Engineer: The target is RimM, the ribosome maturation factor, from a Tissierellia bacterium; the sequence may be only one domain of it. The binder is a 74-residue minibinder.
Target sequence: MILVGKTTKTVGLKGEIKLFILEPDLLEIGGVYCLGNKSHSIEKLRFVKNAAIIKFSGIDTIEEAQKHLQKELTRKKEDVELEEDEFFYSDLLGVKVFDEQGKALGEIVDILQPSSQNIYVIRGETEFLLPGVKEFILSIDMEKRQMIVSLIEGLK
Starting binder sequence: RRKRDFRIRIRKGMFDSIRIVFIFFLEKPKNLRRALRYLKYFYRKGIITERQYRELLRVYEKARERRPKNLRRF

Folding the sequences together gives this model.
Amino acid sequence: MILVGKTTKTVGLKGEIKLFILEPDLLEIGGVYCLGNKSHSIEKLRFVKNAAIIKFSGIDTIEEAQKHLQKELTRKKEDVELEEDEFFYSDLLGVKVFDEQGKALGEIVDILQPSSQNIYVIRGETEFLLPGVKEFILSIDMEKRQMIVSLIEGLK
Amino acid sequence: RRKRDFRIRIRKGMFDSIRIVFIFFLEKPKNLRRALRYLKYFYRKGIITERQYRELLRVYEKARERRPKNLRRF
């Protein structure tokens, strides 16, 4: 399940819910999402600043909507198409990391997201931080689960 | 454990990423020499501009002069 946002408060009397958005391009009318243990589709969707106002299927009153506040809105990973430069966080954990000469550097143990940047934590004999950008990450082979990196002189 | 996944995109963004790692180094006094080596490496390779180099060098100098011996284990 991929996290799309978090519900915050009710809007109006007809079951609309305000969502703090984490993944705006994953919100779509007719899409199927999980709130708690139940699936709902989006019937109506409008964006306001950094939030969305959503009417979910089966949630038709303010009283019903109140049961679904402060909850994570999720979507199945199978319903998400990845671009060629995109990966799921969970799939990157444990990927083996090598330099351009084939020297093993360790494996990915975490990815930090300070200020919307991706900083890879690589653990081998020592642990180091790698900027998650194309200038450092030359290739990722998900079949072999291998990542080739460069520009690591002085990072270790 | 966390059951929520999210997407990671790999794209260009060199300076902002370098600055963040550099700042992480500067939070620990033991990393001051490594931070400077890191900064000079990227400048020497032409990966950051002279303006960017001077910006981060000023941050380094202030961190060194402040000299707080405030190591905290996390």
């Amino acid at each position: 399940m991929i996290l799309v946002g978090k519900t915050t408060k009710t809007v109006g009397l007809k079951g609309e819910i305000k969502l703090f958005i984490l993944e705006p391009d994953l919100l779509e009318i007719g899409g199927v999402y999980c709130l708690g243990n139940k699936s709902h589709s989006i019937e109506k969707l409008r964006f306001v600043k950094n939030a969305a106002i959503i009417k979910f299927s089966g949630i038709d009153t303010i009283e019903e909507a109140q049961k679904h506040l402060q909850k994570e809105l999720t979507r199945k990973k199978e319903d998400v198409e990845l671009e060629e430069d995109e990966f799921f966080y969970s799939d990157l954990l444990g990927v083996k990391v090598f330099d351009e000469q084939g020297k093993a550097l360790g494996e990915i143990v975490d990815i930090l997201q300070p200020s919307s940047q991706n900083i890879y934590v690589i653990r081998g004999e020592t642990e180091f931080l790698l900027p998650g950008v194309k200038e450092f990450i030359l290739s990722i082979d998900m079949e072999k689960r291998q990542m080739i990196v460069s520009l690591i002189e002085g990072l270790k | 454990r966390r059951k929520r996944d999210f997407r990671i995109r790999i794209r260009k963004g060199m300076f902002d990423s370098i600055r963040i790692v550099f700042i992480f180094f500067l939070e620990k006094p033991k990393n001051l020499r490594r931070a400077l080596r890191y900064l000079k490496y990227f400048y020497r390779k032409g990966i950051i501009t002279e303006r960017q180099y001077r910006e981060l060098l000023r941050v380094y100098e202030k961190a060194r002069e402040r000299r707080p011996k405030n190591l905290r284990r996390f």
How does the starting design sit, and what do the verdicts rest on?

Analyst: Nothing here has been measured in a lab: the structures are computed, and each mutation's effect is judged from a structure prediction model's own score for the interface. In the modelled complex, the binder's R4 to R11 run along the target's F87–Y89 strand. Backbone hydrogen bonds pair D5 with target M1 and L3, F6 with Y89, I8 with F87 and I10 with D85. Around them, R4 bridges to E72, D5 to K77, and R7 to E23, D25 and E86, while I8 sits among Y89, L92 and I111. Helix 1 lays M14, I18, I20, V21 and F24 over a mostly greasy patch that includes P114, I119, L129, P131 and F136. Helix 2 adds Y38, Y41 and F42 near F136, L151 and L155. This design is the first reference.

Engineer: Start with helix 1, D16E together with F25Y. Is this mutant predicted to be the better binder?

Analyst: Yes, predicted better, and it becomes the reference. F25 only grazes target L155. Y25 lies against L129 and its side chain hydrogen-bonds to that residue's backbone. Residue 16 makes slight contact with Q117 either way. The tyrosine hydroxyl probably helps by adding polarity to an aromatic ring, but the two mutations are not separated.

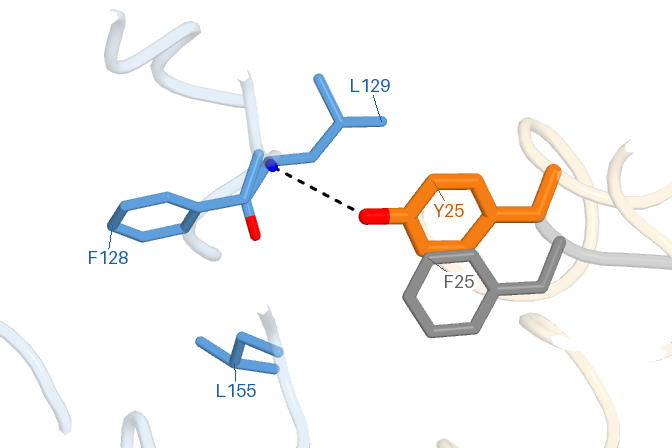
F25Y beside target residues F128, L129 and L155, with the old side chain in gray, the new one in orange and the target in blue. Only one of the repeated predictions is pictured each time, with dashes for its possible hydrogen bonds; the description keeps to bonds found in a majority of the models.

Engineer: Now the loop before strand 1. How does F6L change binding to the target?

Analyst: It is predicted to leave binding as it is, so the reference stays. F6 pairs with Y89 through its backbone and rests its ring on Y89 and Q113. L6 keeps the pairing but loses both side-chain contacts. The ring may therefore matter less here than the backbone bond.

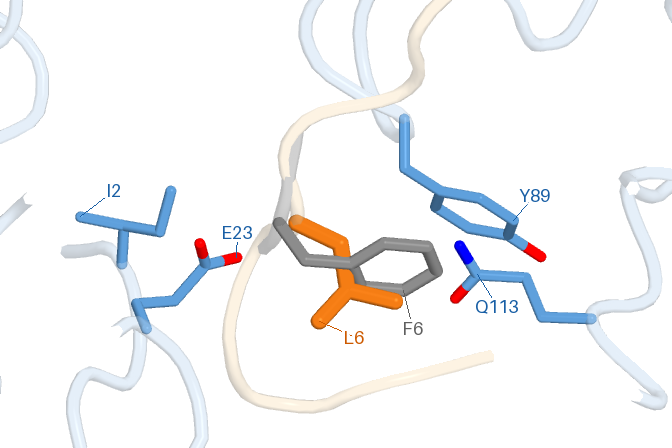
F6L with target residues I2, E23, Y89 and Q113.

Engineer: Next door is D5. Is D5R a favourable change for binding?

Analyst: No, it is predicted unfavourable, and the reference is kept. D5 forms a salt bridge with target K77, hydrogen-bonds to S90 and the backbone of Y89 and S90, and pairs with M1 and L3. R5 gives all that up for contacts with D25 and Q113. R4 also loses its salt bridge with E72. A positive side chain is likely a poor match for K77.

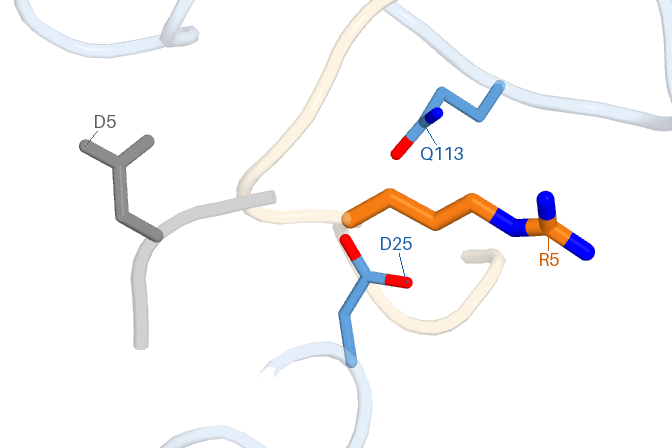
D5R with target residues D25 and Q113, the old binder laid onto the new pose.

Engineer: Could F6V, I8N and F42W together give the binder a tighter hold?

Analyst: No, a much looser hold is predicted, and the mutant is dropped. In the reference, I8 nestles against Y89, L92, I111 and N118, and F42 touches F136 and L155. The model no longer places the mutant with any confidence, so its new contacts cannot be read. Polar asparagine in I8's greasy pocket is a plausible cause, though the three mutations came together.

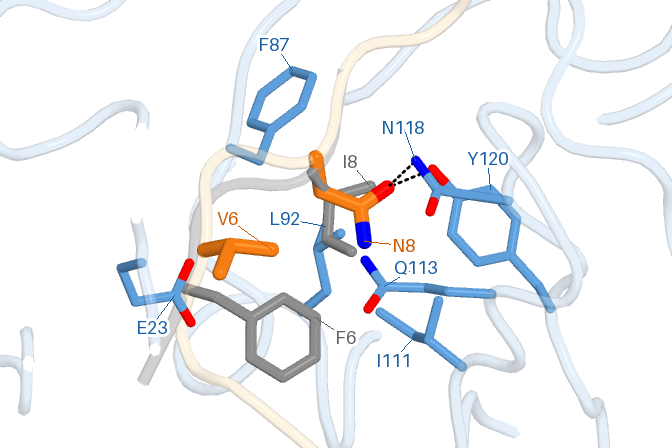
I8N and F6V with target residues E23, F87, L92, I111, Q113, N118 and Y120.

Engineer: Does the triple mutant F6Y, I20Y and Y41E strengthen or weaken the complex?

Analyst: The prediction is that it weakens it, so the reference is unchanged. Y6 keeps every contact F6 had. Y20 still meets P114 and I119 but loses Q117. On helix 2, Y41 lies against E153 and G154, whereas E41 reaches only I152. Placing an acid near target E153 may be part of the cost, but no single mutation can be blamed.

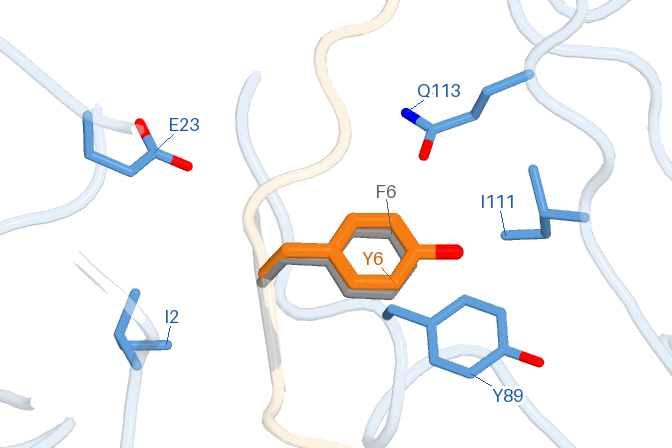
F6Y with target residues I2, E23, Y89, I111 and Q113.

Engineer: Relative to the reference, does the M14F, I20A and K45R mutant gain or lose affinity?

Analyst: Neither is predicted; it comes out comparable and is not carried forward. F14 keeps E135 and F136 and adds L151. A20, a much smaller side chain, keeps only Q117 and gives up P114 and I119. R45 brushes L151 and E153, where K45 has no steady contact. Gains and losses may offset each other, but the contacts don't settle it.

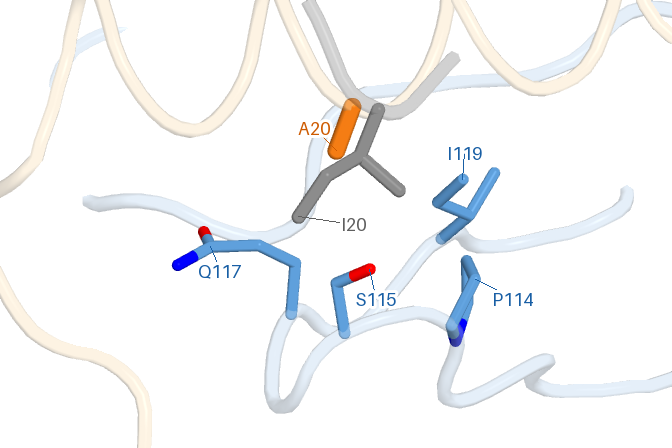
I20A with target residues P114, S115, Q117 and I119.

Engineer: Back to position 6, with a charge this time. Is F6D predicted to be the better binder?

Analyst: No, predicted comparable, so the reference holds. D6 sits near target E23, a like charge, and loses the ring's contacts with Y89 and Q113. The backbone bond to Y89 survives, as it does with leucine, which may be why so different a side chain is tolerated.

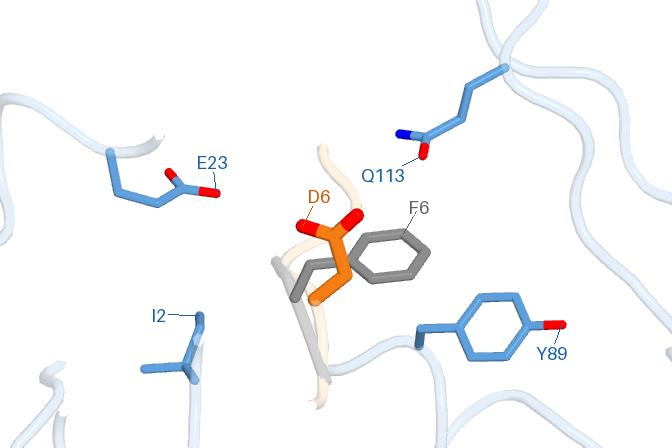
F6D with target residues I2, E23, Y89 and Q113.

Engineer: What does R4Y with V21A do to binding?

Analyst: It is predicted to erode it, and the reference stays. Y4 still touches L3, E72 and T74, adds M1, and hydrogen-bonds to E72, but it cannot replace R4's salt bridge there. Binder K3 bridges to E72 instead. A21 is smaller than valine and loses L129 while keeping I119 and P131. Either loss could contribute; the pair doesn't say which.

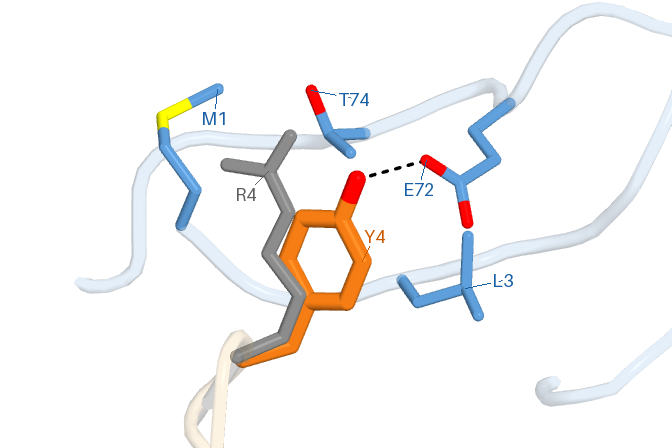
R4Y with target residues M1, L3, E72 and T74.

Engineer: K12 sits in the loop leading into helix 1. Is K12E favourable?

Analyst: Yes, it is predicted favourable, and this mutant is the new reference. K12 only skims Q117, V133 and E135. E12 forms a salt bridge with target K134, and its backbone hydrogen-bonds to Q117. This is a single mutation, so the gain is its own, probably because a negative charge suits K134 better than a positive one.

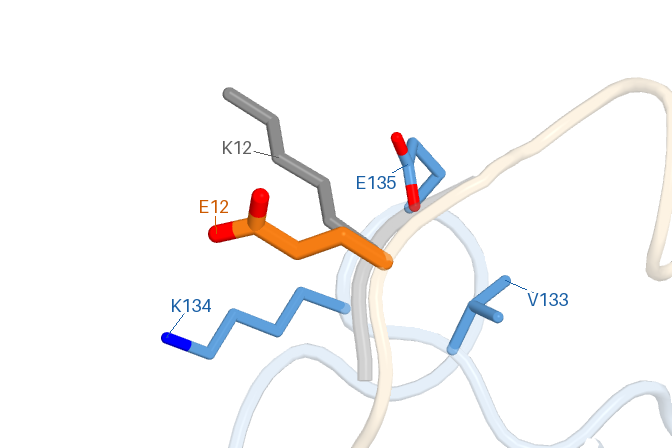
K12E with target residues V133, K134 and E135.

Engineer: Try D5R again on this reference, with M14L. Could that tighten the hold?

Analyst: No, the predicted hold stays similar, and the reference remains. R5 again abandons K77, S90 and the pairing with M1 and L3, settling by Q113. L14 keeps M14's contacts with E135 and F136. This time R4 swaps its bridge to E72 for one to target D110 and also meets Y89, which may compensate. Why D5R costs less here than before is not clear from the contacts.

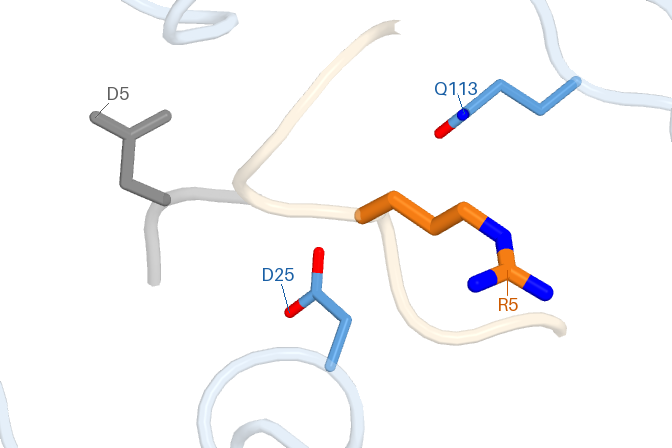
D5R with target residues D25 and Q113, the old binder laid onto the new pose.

Engineer: Does D5H with R11I strengthen or weaken the complex?

Analyst: It is predicted to weaken it badly, so the reference stays. D5 has its bridge to K77 and its bonds around Y89 and S90 to lose. R11 hydrogen-bonds through its side chain to the backbone of S116 and pairs with G132 and K134. No trustworthy pose remains to show what replaces them. Losing the acid at 5 and the polar group at 11 could both hurt, and the mutant cannot rank them.

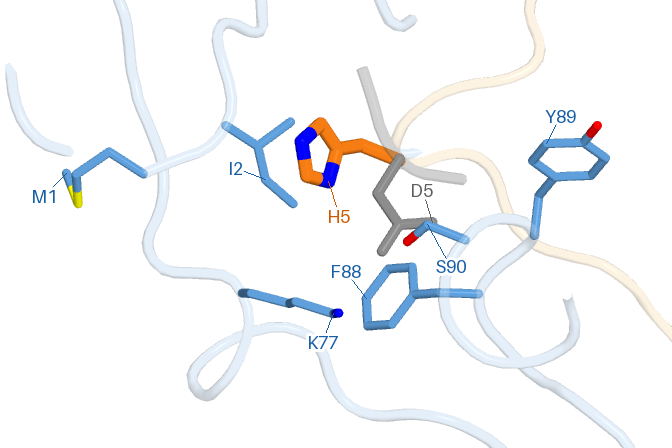
D5H with target residues M1, I2, K77, F88, Y89 and S90.

Engineer: Does the R7A and S17M mutant gain or lose affinity?

Analyst: A large loss is predicted, and the mutant is set aside. R7 carries salt bridges to three target acids, E23, D25 and E86, and lies over L26, L82 and F88. Alanine has neither the charge nor the reach for these. That is the likelier cause, but S17M came with it, and the model offers no reliable placement to check.

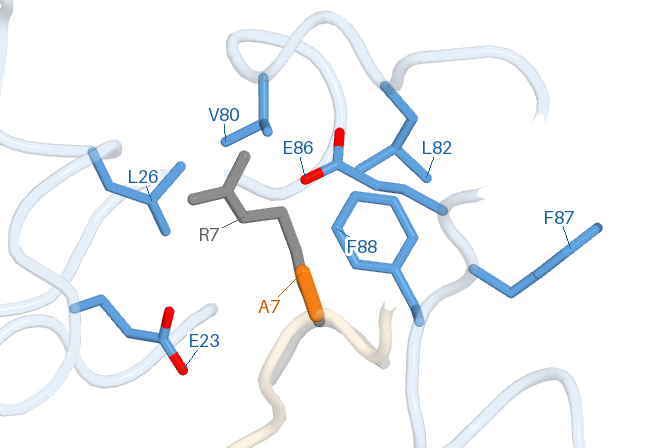
R7A with target residues E23, L26, V80, L82, E86, F87 and F88.

Engineer: Is the mutant R11N, V21T and Y38V predicted to be the better binder?

Analyst: Yes, predicted better, and it takes over as the reference. N11 hydrogen-bonds to N118 and to the backbone of S116 and N118, and touches Q117, though its pairing with K134 is gone. T21 keeps I119, L129 and P131, and V38 keeps L155. The new contacts at 11 suggest that a short polar side chain suits this spot, but the credit belongs to the three together.

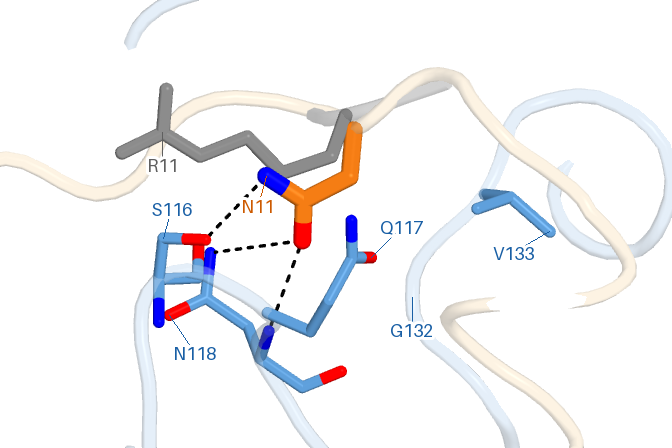
R11N with target residues S116, Q117, N118, G132 and V133.

Engineer: How do E16M, S17A and R34S together change binding?

Analyst: They are predicted to erode it severely, so the reference is kept. M16 still touches Q117. A17 loses S17's hydrogen bond to Q117. On helix 2, R34 hydrogen-bonds to the backbone of E127 and L155 and lies on F128, while the short S34 reaches nothing steadily. R34S removes the most contact, so it is the leading suspect, not a proven one.

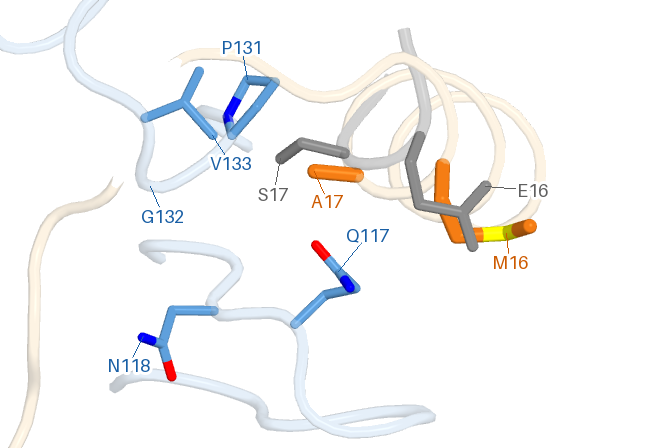
S17A and E16M with target residues Q117, N118, P131, G132 and V133.

Engineer: Is S17G alone a favourable change?

Analyst: Neutral, by prediction, and the reference stays. G17 gives up the hydrogen bond to Q117 and the contact with V133, leaving only light touches. Since this mutation stands alone, S17's side chain appears dispensable here.

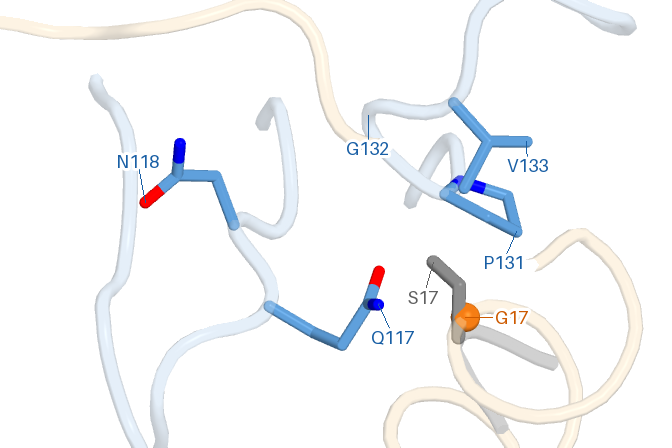
S17G with target residues Q117, N118, P131, G132 and V133.

Engineer: Could I8T, S17F and T21L give a tighter hold?

Analyst: No, a far looser hold is predicted, and the reference is unchanged. I8 loses its fit among Y89, L92, I111 and N118, and no dependable pose shows where the new side chains go. Threonine is more polar than isoleucine, which may suit that pocket badly, but bulky F17 and L21 are also possible culprits.

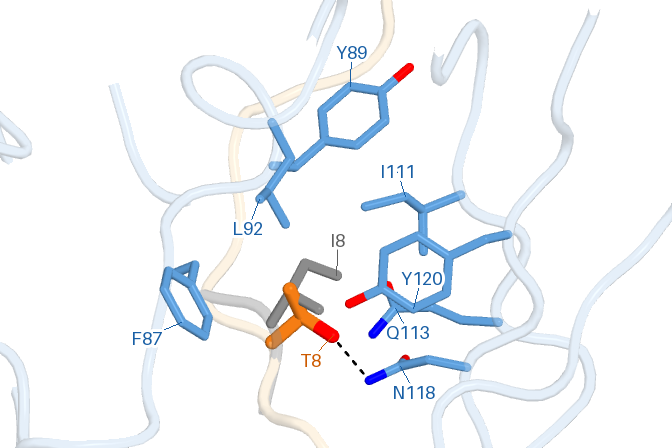
I8T with target residues F87, Y89, L92, I111, Q113, N118 and Y120.

Engineer: Which design stands as the best, then?

Analyst: The one carrying D16E, F25Y, K12E, R11N, V21T and Y38V, predicted far better than the start.
Best design sequence: RRKRDFRIRINEGMFESIRITFIFYLEKPKNLRRALRVLKYFYRKGIITERQYRELLRVYEKARERRPKNLRRF

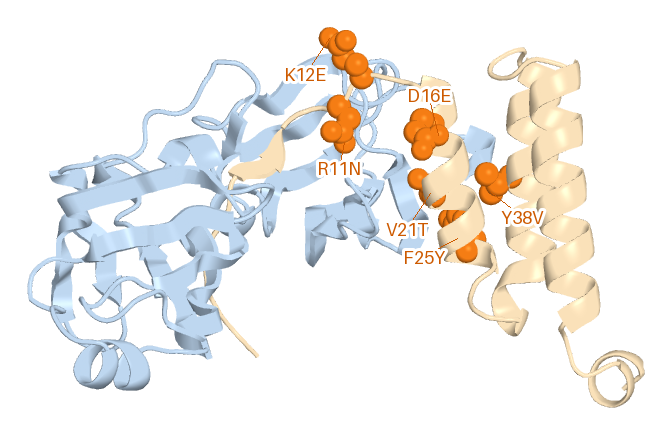
The whole final complex, with the target in pale blue, the binder in pale orange and the side chains that differ from the start as orange spheres.

Engineer: What does this target want from a binder?

Analyst: The predictions favor a strand that pairs with F87 and Y89, flanked by matched charges. Keep arginine at 7 for E23, D25 and E86, and at 4 for E72. An acid at 5 suits K77, though arginine there is costly in one background and tolerated in another. Position 8 should stay greasy: both mutants with a polar residue there fare far worse, always in company. Position 6 is forgiving as long as its backbone bond to Y89 holds.

In the next loop, a glutamate at 12 to meet K134 is the clearest single gain, and a small polar residue at 11 looks promising beside S116 and N118. On helix 1, tyrosine at 25 appears to suit L129, a compact side chain at 21 fits I119 and P131, and 17 can be as small as glycine. On helix 2, keep a long side chain able to hydrogen-bond at 34, and avoid an acid at 41 near E153. These helix lessons, apart from the one at 17, come from combined mutations and remain tentative.